The binder covers a patch of bacterial spermidine synthase made mostly of strands and loops, where nonpolar side chains lie among charged ones. The target sequence is: MQPWKTLEAVDTDEGKLELRQRGDSQFLIVIDGRVLMTSAERRSEEALSTLALAKLANRSPRVLIGGLGMGYTLRAALDVLPKTASVVVAELTPAVAAWCKGPLATLTNDAASDPRVTIVIDDVSKVIGRAKGEYDAILIDLYEGPNPQTQDKDDPFYGRTALARTHAALVKNGVFSVWSEDADDTFAKRFATAGFEVSTHRLGSSRRHFVYLGVKS

The starting design is an 88-residue helical minibinder: SHEKHKKAMELFDELNELVRAYFDSEEIENVFLESYVVLLKEEDTDADYKDLGELLKEAREKVKNAPSTPEGKRAVMAQIAKFAKVVQ

Computed backbone of the complex, before any changes:
Amino acid sequence: MQPWKTLEAVDTDEGKLELRQRGDSQFLIVIDGRVLMTSAERRSEEALSTLALAKLANRSPRVLIGGLGMGYTLRAALDVLPKTASVVVAELTPAVAAWCKGPLATLTNDAASDPRVTIVIDDVSKVIGRAKGEYDAILIDLYEGPNPQTQDKDDPFYGRTALARTHAALVKNGVFSVWSEDADDTFAKRFATAGFEVSTHRLGSSRRHFVYLGVKS
Amino acid sequence: SHEKHKKAMELFDELNELVRAYFDSEEIENVFLESYVVLLKEEDTDADYKDLGELLKEAREKVKNAPSTPEGKRAVMAQIAKFAKVVQ
Repeated sequence: MQPWKTLEAVDTDEGKLELRQRGDSQFLIVIDGRVLMTSAERRSEEALSTLALAKLANRSPRVLIGGLGMGYTLRAALDVLPKTASVVVAELTPAVAAWCKGPLATLTNDAASDPRVTIVIDDVSKVIGRAKGEYDAILIDLYEGPNPQTQDKDDPFYGRTALARTHAALVKNGVFSVWSEDADDTFAKRFATAGFEVSTHRLGSSRRHFVYLGVKS
Repeated sequence: SHEKHKKAMELFDELNELVRAYFDSEEIENVFLESYVVLLKEEDTDADYKDLGELLKEAREKVKNAPSTPEGKRAVMAQIAKFAKVVQ
């Protein structure tokens, strides 16, 4: 069994973040000895992107993606978007952005370096909060997504105020797409109350991943 | 169940923290990283939280008493593998 090599390590407010590699194409993102991500794990990124993006009316859409990860959501979005699209990716951690442009780039065929892409080192909730009628689509694929056991009604992504800000940030008929590890009927109701026509899509090989899709009405 | 898997991963994080308090070993770390890769792909488990908690108590005693020798390291790695196998 080949050992994992540390390519880079950085200290963050949340702990020591490391990029580990084995062979040519196996990567881990590790925090304080725990694995946050593997290059082998997929989260139905194609469905998250395709459901939101395939039928946008704007021929030059502006898209916001919350969270870069290993770049899979971004790659899936770029595969369905026109050449004239503008994609903003909000990523909190500068190292993750650098890794997606460097060691991780082959995983996504250089998605983070695509000329349509602007990576902003910032909290996606702040990027959303600064926007008014700006985005044709907003995609959120962060951690576990909405969670009925741990979610606060004031959650910065899934709470009532956050949904209202997301609604304001979208153009008319714009789309908000949210990946979730779990079903969350309370979130789905809150989402609808915020002025969206909401649909729920069960996905993944075990059908345990969810996409909540809201169209701004 | 998926909820059981989330609880199992929380206990696995606890095991990792416990072992890291007593051992600074690349070999042991690699066993953890390999186990994480396997367990994150599973998404689901039938493992009971109480049974895993008992395994963690057993591991705590064995890790505290394990010598800093190749034999002691193998015993610690066996505890990690035992926990991961039960989650699978």

Helix 2 of the binder lies across target W4, L28, V30 and V35, while helix 1 reaches the target loops at G33 and D182. All structures and effects on binding described here come from computation, and none has been measured in a laboratory. Each mutant is made from the best design so far and compared with it.

The first mutant, E42F, replaces a binder loop glutamate that has no stable contact with the target. It is a far poorer predicted binder than the starting design and is set aside. No reliable bound arrangement emerges, and the contacts do not explain why.

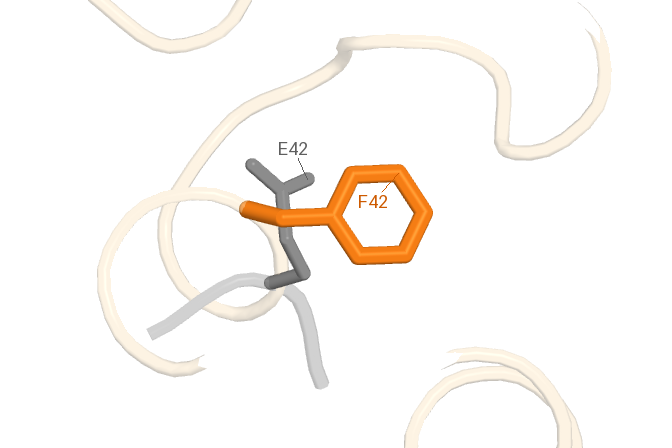
Close-up of E42F, with the old side chain gray and the new one orange; target residues, blue in the close-ups, are too distant to be drawn here. In every panel, a dashed line is a polar contact in that particular model; some don't hold up in repeat predictions, and the text doesn't count them.

E29R+E42F pairs the same loop mutation with a charge reversal in helix 2, where E29 forms a salt bridge with target R20 and lies near the like-charged target E18. The pair is expected to enhance affinity, and both mutations are carried forward. F42 has no stable contact, and R29 sits near the positive target K16 and R20, but binder E26 now pairs with target R20. Binder H2 also gains a hydrogen bond to target D182, and binder N30 rests against target W4. Comparison with E42F alone shows that E29R helps when F42 is present, perhaps by freeing target R20 for E26.

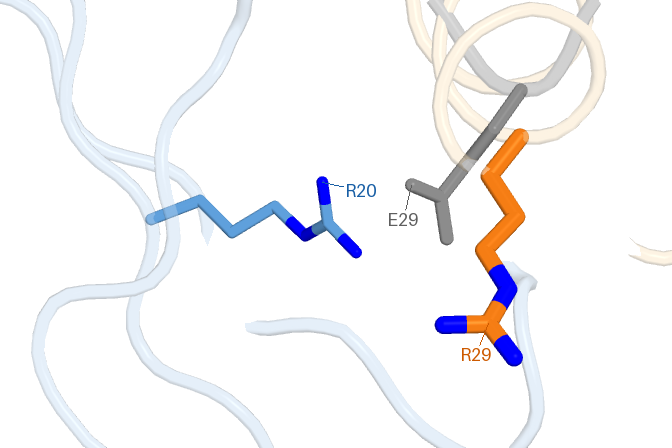
The binder mutation E29R beside target R20.

N30Q+Y36F alters two helix 2 residues: N30 lies against target P3 and W4 and hydrogen-bonds to the W4 backbone, while Y36 rests on target R34 and V35. The result is a poorer predicted binder, which is not kept. Q30 preserves the asparagine's contacts, but F36 retains only V35. Despite some gains elsewhere, binder E34 loses its hydrogen bond to target W4 and binder V37 leaves target L28. Either the longer amide or the missing hydroxyl could be shifting the helix.

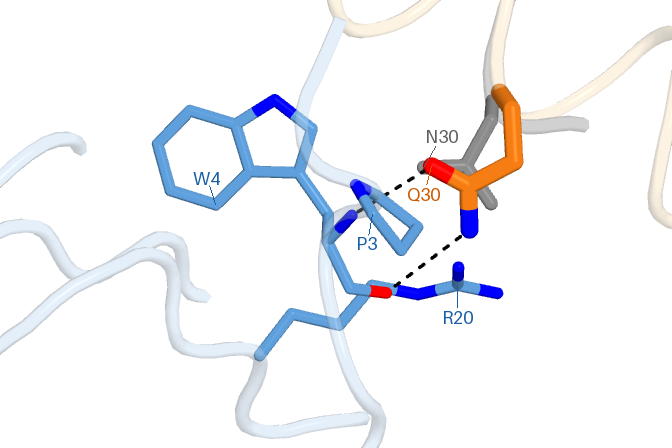
N30Q with target P3, W4 and R20.

D44V removes a binder loop aspartate that forms a salt bridge with target R208. This mutation is expected to reduce affinity, so the best design so far is unchanged. V44 finds no lasting partner, and giving up a charge pair with nothing in its place is the likely cost.

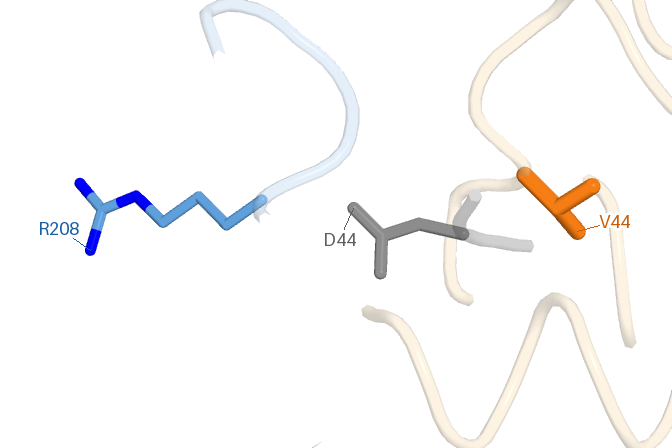
D44V shown with target R208.

In H2N+V37I, the binder's H2 starts out hydrogen-bonded to target E181 and D182, and its V37, in helix 2, sits against target L28. Predicted affinity falls, and neither mutation is retained. N2 bonds only to D182. I37 reaches target W4 as well as L28, while binder N30 loses its packing against W4. The lost E181 contact or crowding around W4 may be responsible.

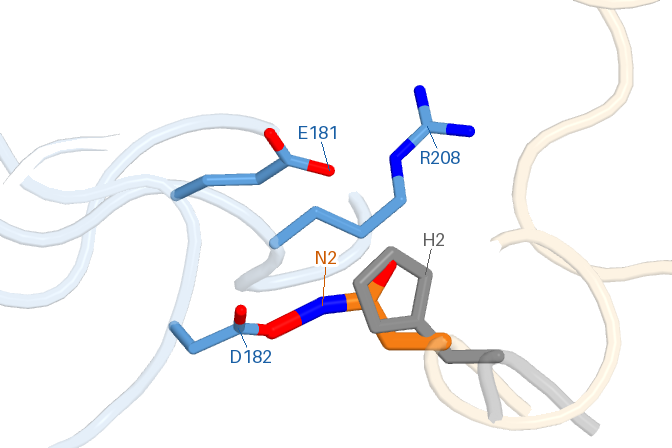
H2N near target E181, D182 and R208.

D51R reverses a charge in binder helix 3, at a position with no persistent target contact. The mutant is a better predicted binder and becomes the best design so far. R51 only grazes target M1, but binder R20 gains a salt bridge and a backbone hydrogen bond with target D32. Binder N16 moves its hydrogen bond from the backbone of target G33 to that of D32, and binder H2 loses its bond to target E181. The benefit appears indirect, possibly through a reseating of helix 1.

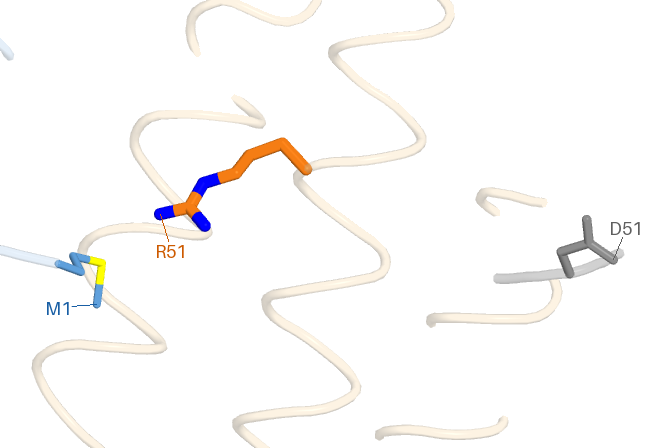
D51R and target M1, with the old binder superimposed on the new pose.

E26K puts lysine in place of the helix 2 glutamate that pairs with target R20. A large drop in affinity is expected, and E26 stays. The mutant cannot be placed on the target with confidence. With binder R29 already near target R20, another positive charge probably turns a local attraction into repulsion.

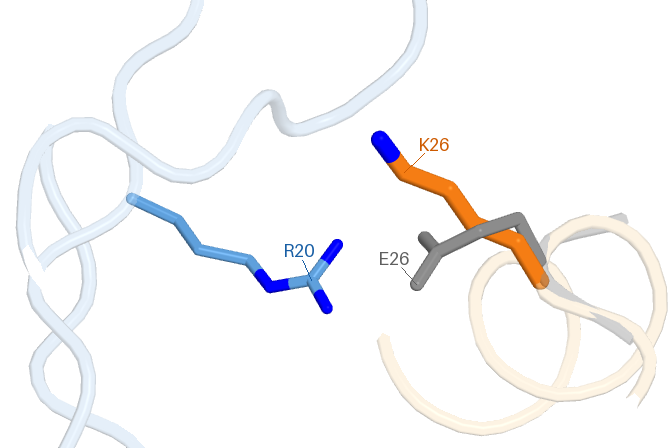
E26K and target R20, with the mutant overlaid on the earlier design's pose.

N16E+L40Y changes both contacting helices. Binder N16 hydrogen-bonds to the backbone of target D32 and lies against G33; binder L40 rests on target V35 and makes a backbone hydrogen bond with target R207. This is a much poorer predicted binder, and it is discarded. Its position on the target is uncertain. A carboxylate near D32 could be repelled, or tyrosine could be too large for the leucine's space.

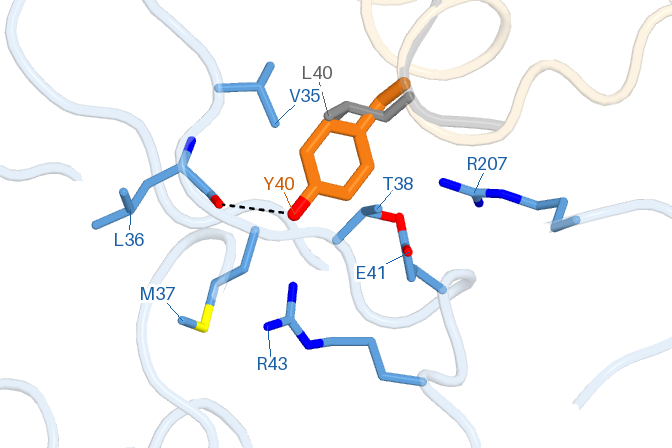
L40Y among target V35, L36, M37, T38, E41, R43 and R207.

E3M+N16Y lies within helix 1, replacing E3, which has no regular target partner, and N16, which meets target D32 and G33. The combination is expected to reduce affinity sharply and is not adopted. No dependable complex is obtained. A bulky ring may fit badly where a small amide approaches the target backbone, although an effect of E3M cannot be excluded.

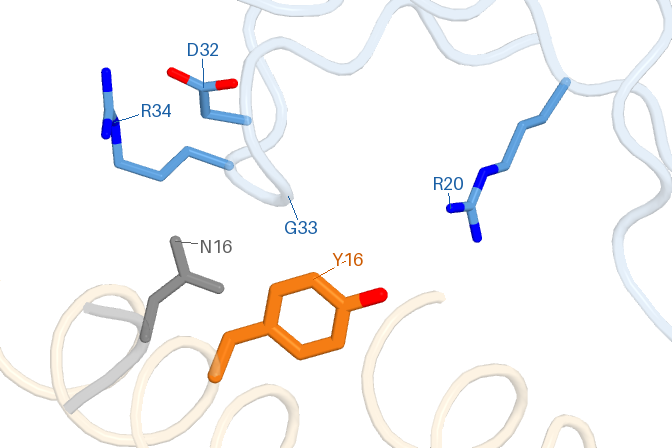
N16Y with target R20, D32, G33 and R34.

L33D+E43D introduces two aspartates. L33 in binder helix 2 nestles against target W4, R20 and V30, whereas E43 in the loop just brushes target S206. Predicted binding is far poorer, with no well-defined complex, and the pair is dropped. Burying a charge against nonpolar side chains is the most plausible cause, though L33D is not tested alone.

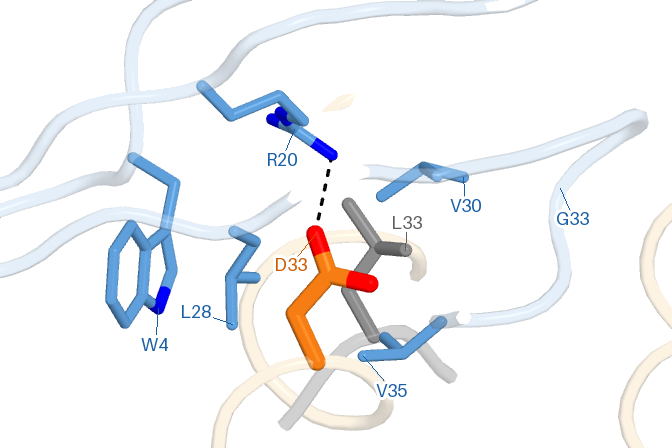
L33D amid target W4, R20, L28, V30, G33 and V35.

N30L+R51Y replaces the binder asparagine that touches target P3 and bonds to the W4 backbone, together with the arginine that skims target M1. The mutant is a far poorer predicted binder and goes no further. Its contacts cannot be assigned reliably. Leucine has no side-chain hydrogen bond to offer, and tyrosine removes the positive charge at position 51, so either may contribute.

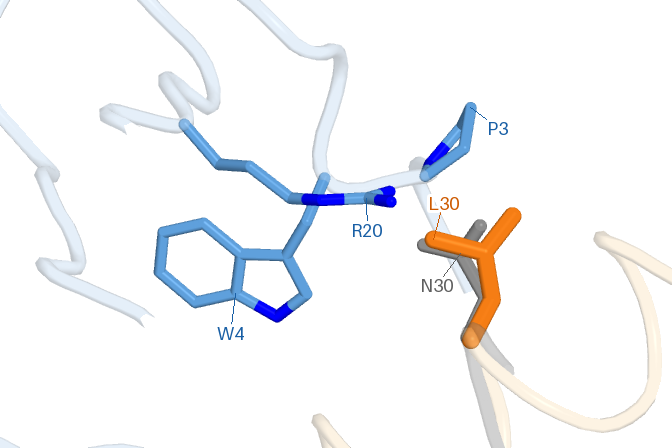
N30L with target P3, W4 and R20, overlaid on the earlier design's pose.

N30Y+V37F places aromatic rings in helix 2, where N30 meets target P3 and W4 and V37 meets target L28. These mutations are expected to reduce affinity greatly, and both are left behind. The binder takes up no convincing position, perhaps because large rings keep the helix from lying close to the target.

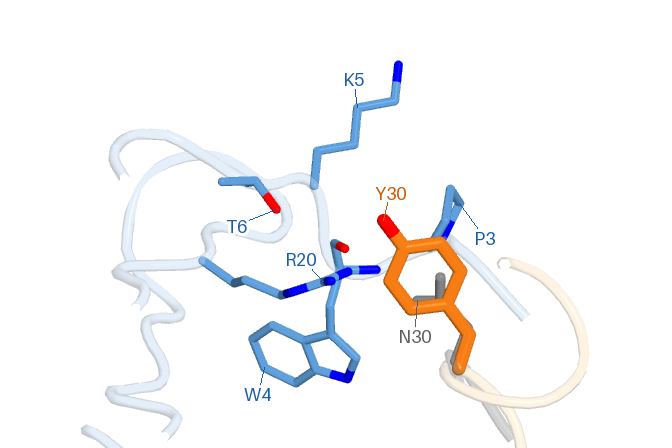
N30Y with target P3, W4, K5, T6 and R20, overlaid on the earlier design's pose.

F12L+F32I trims two binder phenylalanines, in helices 1 and 2, neither of which consistently touches the target. It gives a better predicted binder, and both mutations are carried forward. L12 remains out of contact and I32 lightly meets target G33, while binder L33 extends its packing to target V35. Smaller side chains may let the helices settle more snugly, but the credit belongs to the pair.

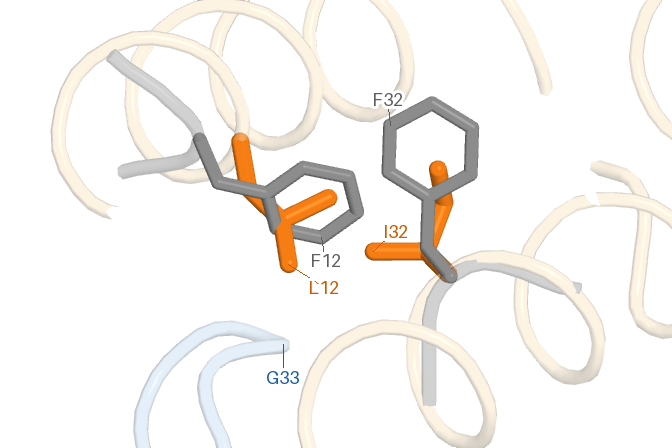
F32I and F12L, shown with target G33.

R29W+L39F substitutes two helix 2 residues: R29, near the like-charged target R20, and L39, in marginal contact with target R207. Expected affinity is much lower, so the best design so far stands. No trustworthy placement is found. Any relief of charge repulsion may be outweighed by the added bulk at one or both positions.

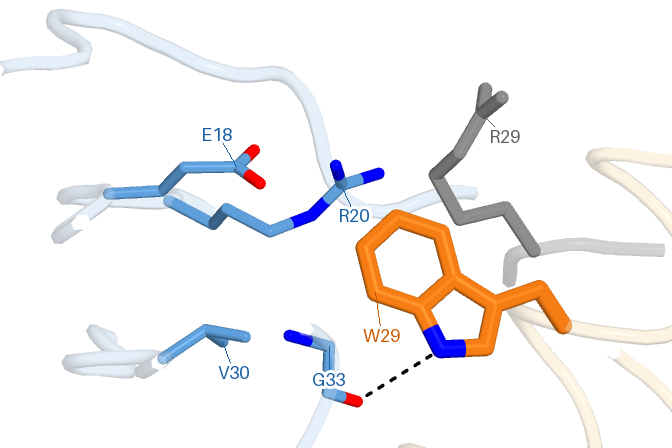
R29W near target E18, R20, V30 and G33.

E34D+D44V shortens a helix 2 glutamate that touches target M1, hydrogen-bonds to W4 and forms a salt bridge with R22. It also replaces binder D44, which by now has no stable target contact. Together the mutations are expected to enhance affinity, and both are kept. D34 gives up M1 but holds W4 and R22, and V44 makes slight contact with target R208. Binder H5 and K41 now engage R208, through packing and a backbone hydrogen bond respectively, and binder D13 settles against target R34. Unlike the earlier D44V mutant, this one has no salt bridge to lose at position 44, which may explain the difference, although the gain could come from E34D.

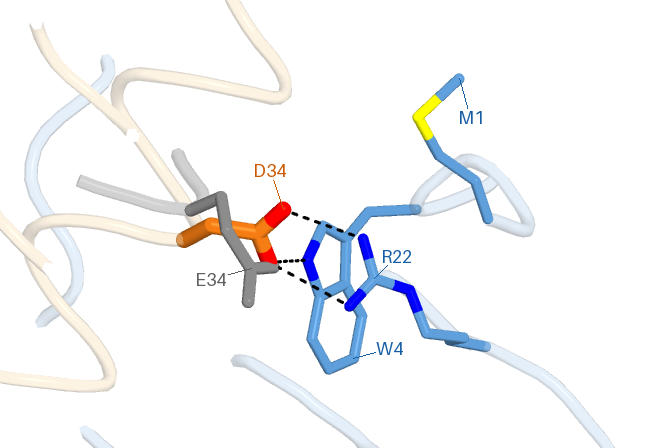
E34D with target M1, W4 and R22.

M9D puts an acid in helix 1, where the methionine only just reaches target R34. Predicted affinity is essentially unchanged, and the mutation is not taken up. D9 makes no lasting contact, and binder D13 and E43 lose their packing against target R34 and S206, respectively. Position 9 seems to contribute little.

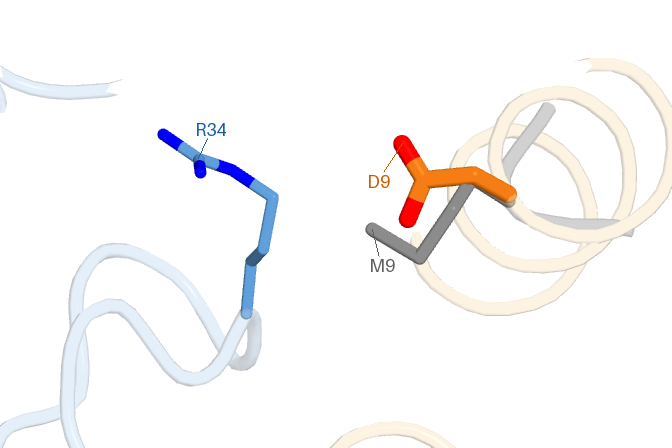
M9D beside target R34.

S1E+L40M changes the binder's first residue, which has no steady partner, and the helix 2 leucine resting on target V35. The mutant is a poorer predicted binder and is not retained. E1 finds no partner either, and M40 reaches both V35 and target T38. However, the salt bridges from binder K6 to target D182 and from binder D13 to target R34 disappear, as does the contact of binder L33 with V35. The longer methionine may displace the binder, or the new acid may compete for K6.

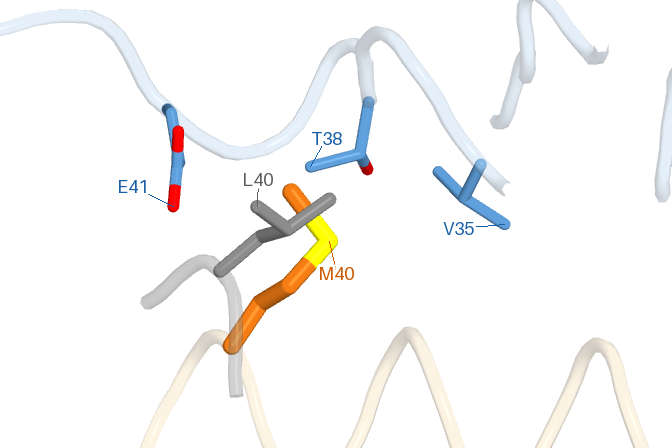
L40M with target V35, T38 and E41.

The best design overall is the E34D+D44V mutant, which differs from the start by F12L+E29R+F32I+E34D+E42F+D44V+D51R. It is a far better predicted binder than the starting design, and its interface is modelled with confidence. Its sequence is: SHEKHKKAMELLDELNELVRAYFDSEEIRNVILDSYVVLLKFEVTDADYKRLGELLKEAREKVKNAPSTPEGKRAVMAQIAKFAKVVQ

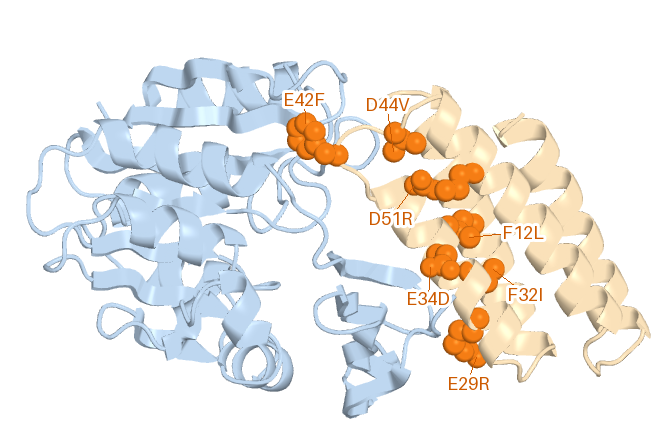
The whole final complex, with the target pale blue, the binder pale orange and the side chains that differ from the start as orange spheres.

Against this target, the predictions favor a helix 2 with a closely fitting nonpolar face: binder L33 against target W4, L28, V30 and V35, binder V37 against L28, and binder Y36 and L40 against V35. Around that face they favor small amides at binder positions 16 and 30, which bond to the target backbone at D32 and W4. Complementary charges line the rim, with acids at binder positions 13, 26 and 34 facing target R34, R20 and R22, and bases at binder positions 6 and 20 facing target D182 and D32. In the final complex, binder residues 41 to 43 add hydrogen bonds along target S205 to H209, and binder F42 lies against target L203, G204 and H209.

The predictions also favor arginine at binder positions 29 and 51 and the smaller pair at 12 and 32, apparently for indirect reasons, while F42 and V44 succeed only alongside other changes. They disfavor a positive charge at binder position 26 and the removal of a salt bridge that nothing replaces. On the weaker evidence of paired mutations, they also disfavor a charge at position 33 and larger side chains at 16, 30, 37 and 40, even where the added size brings an extra contact.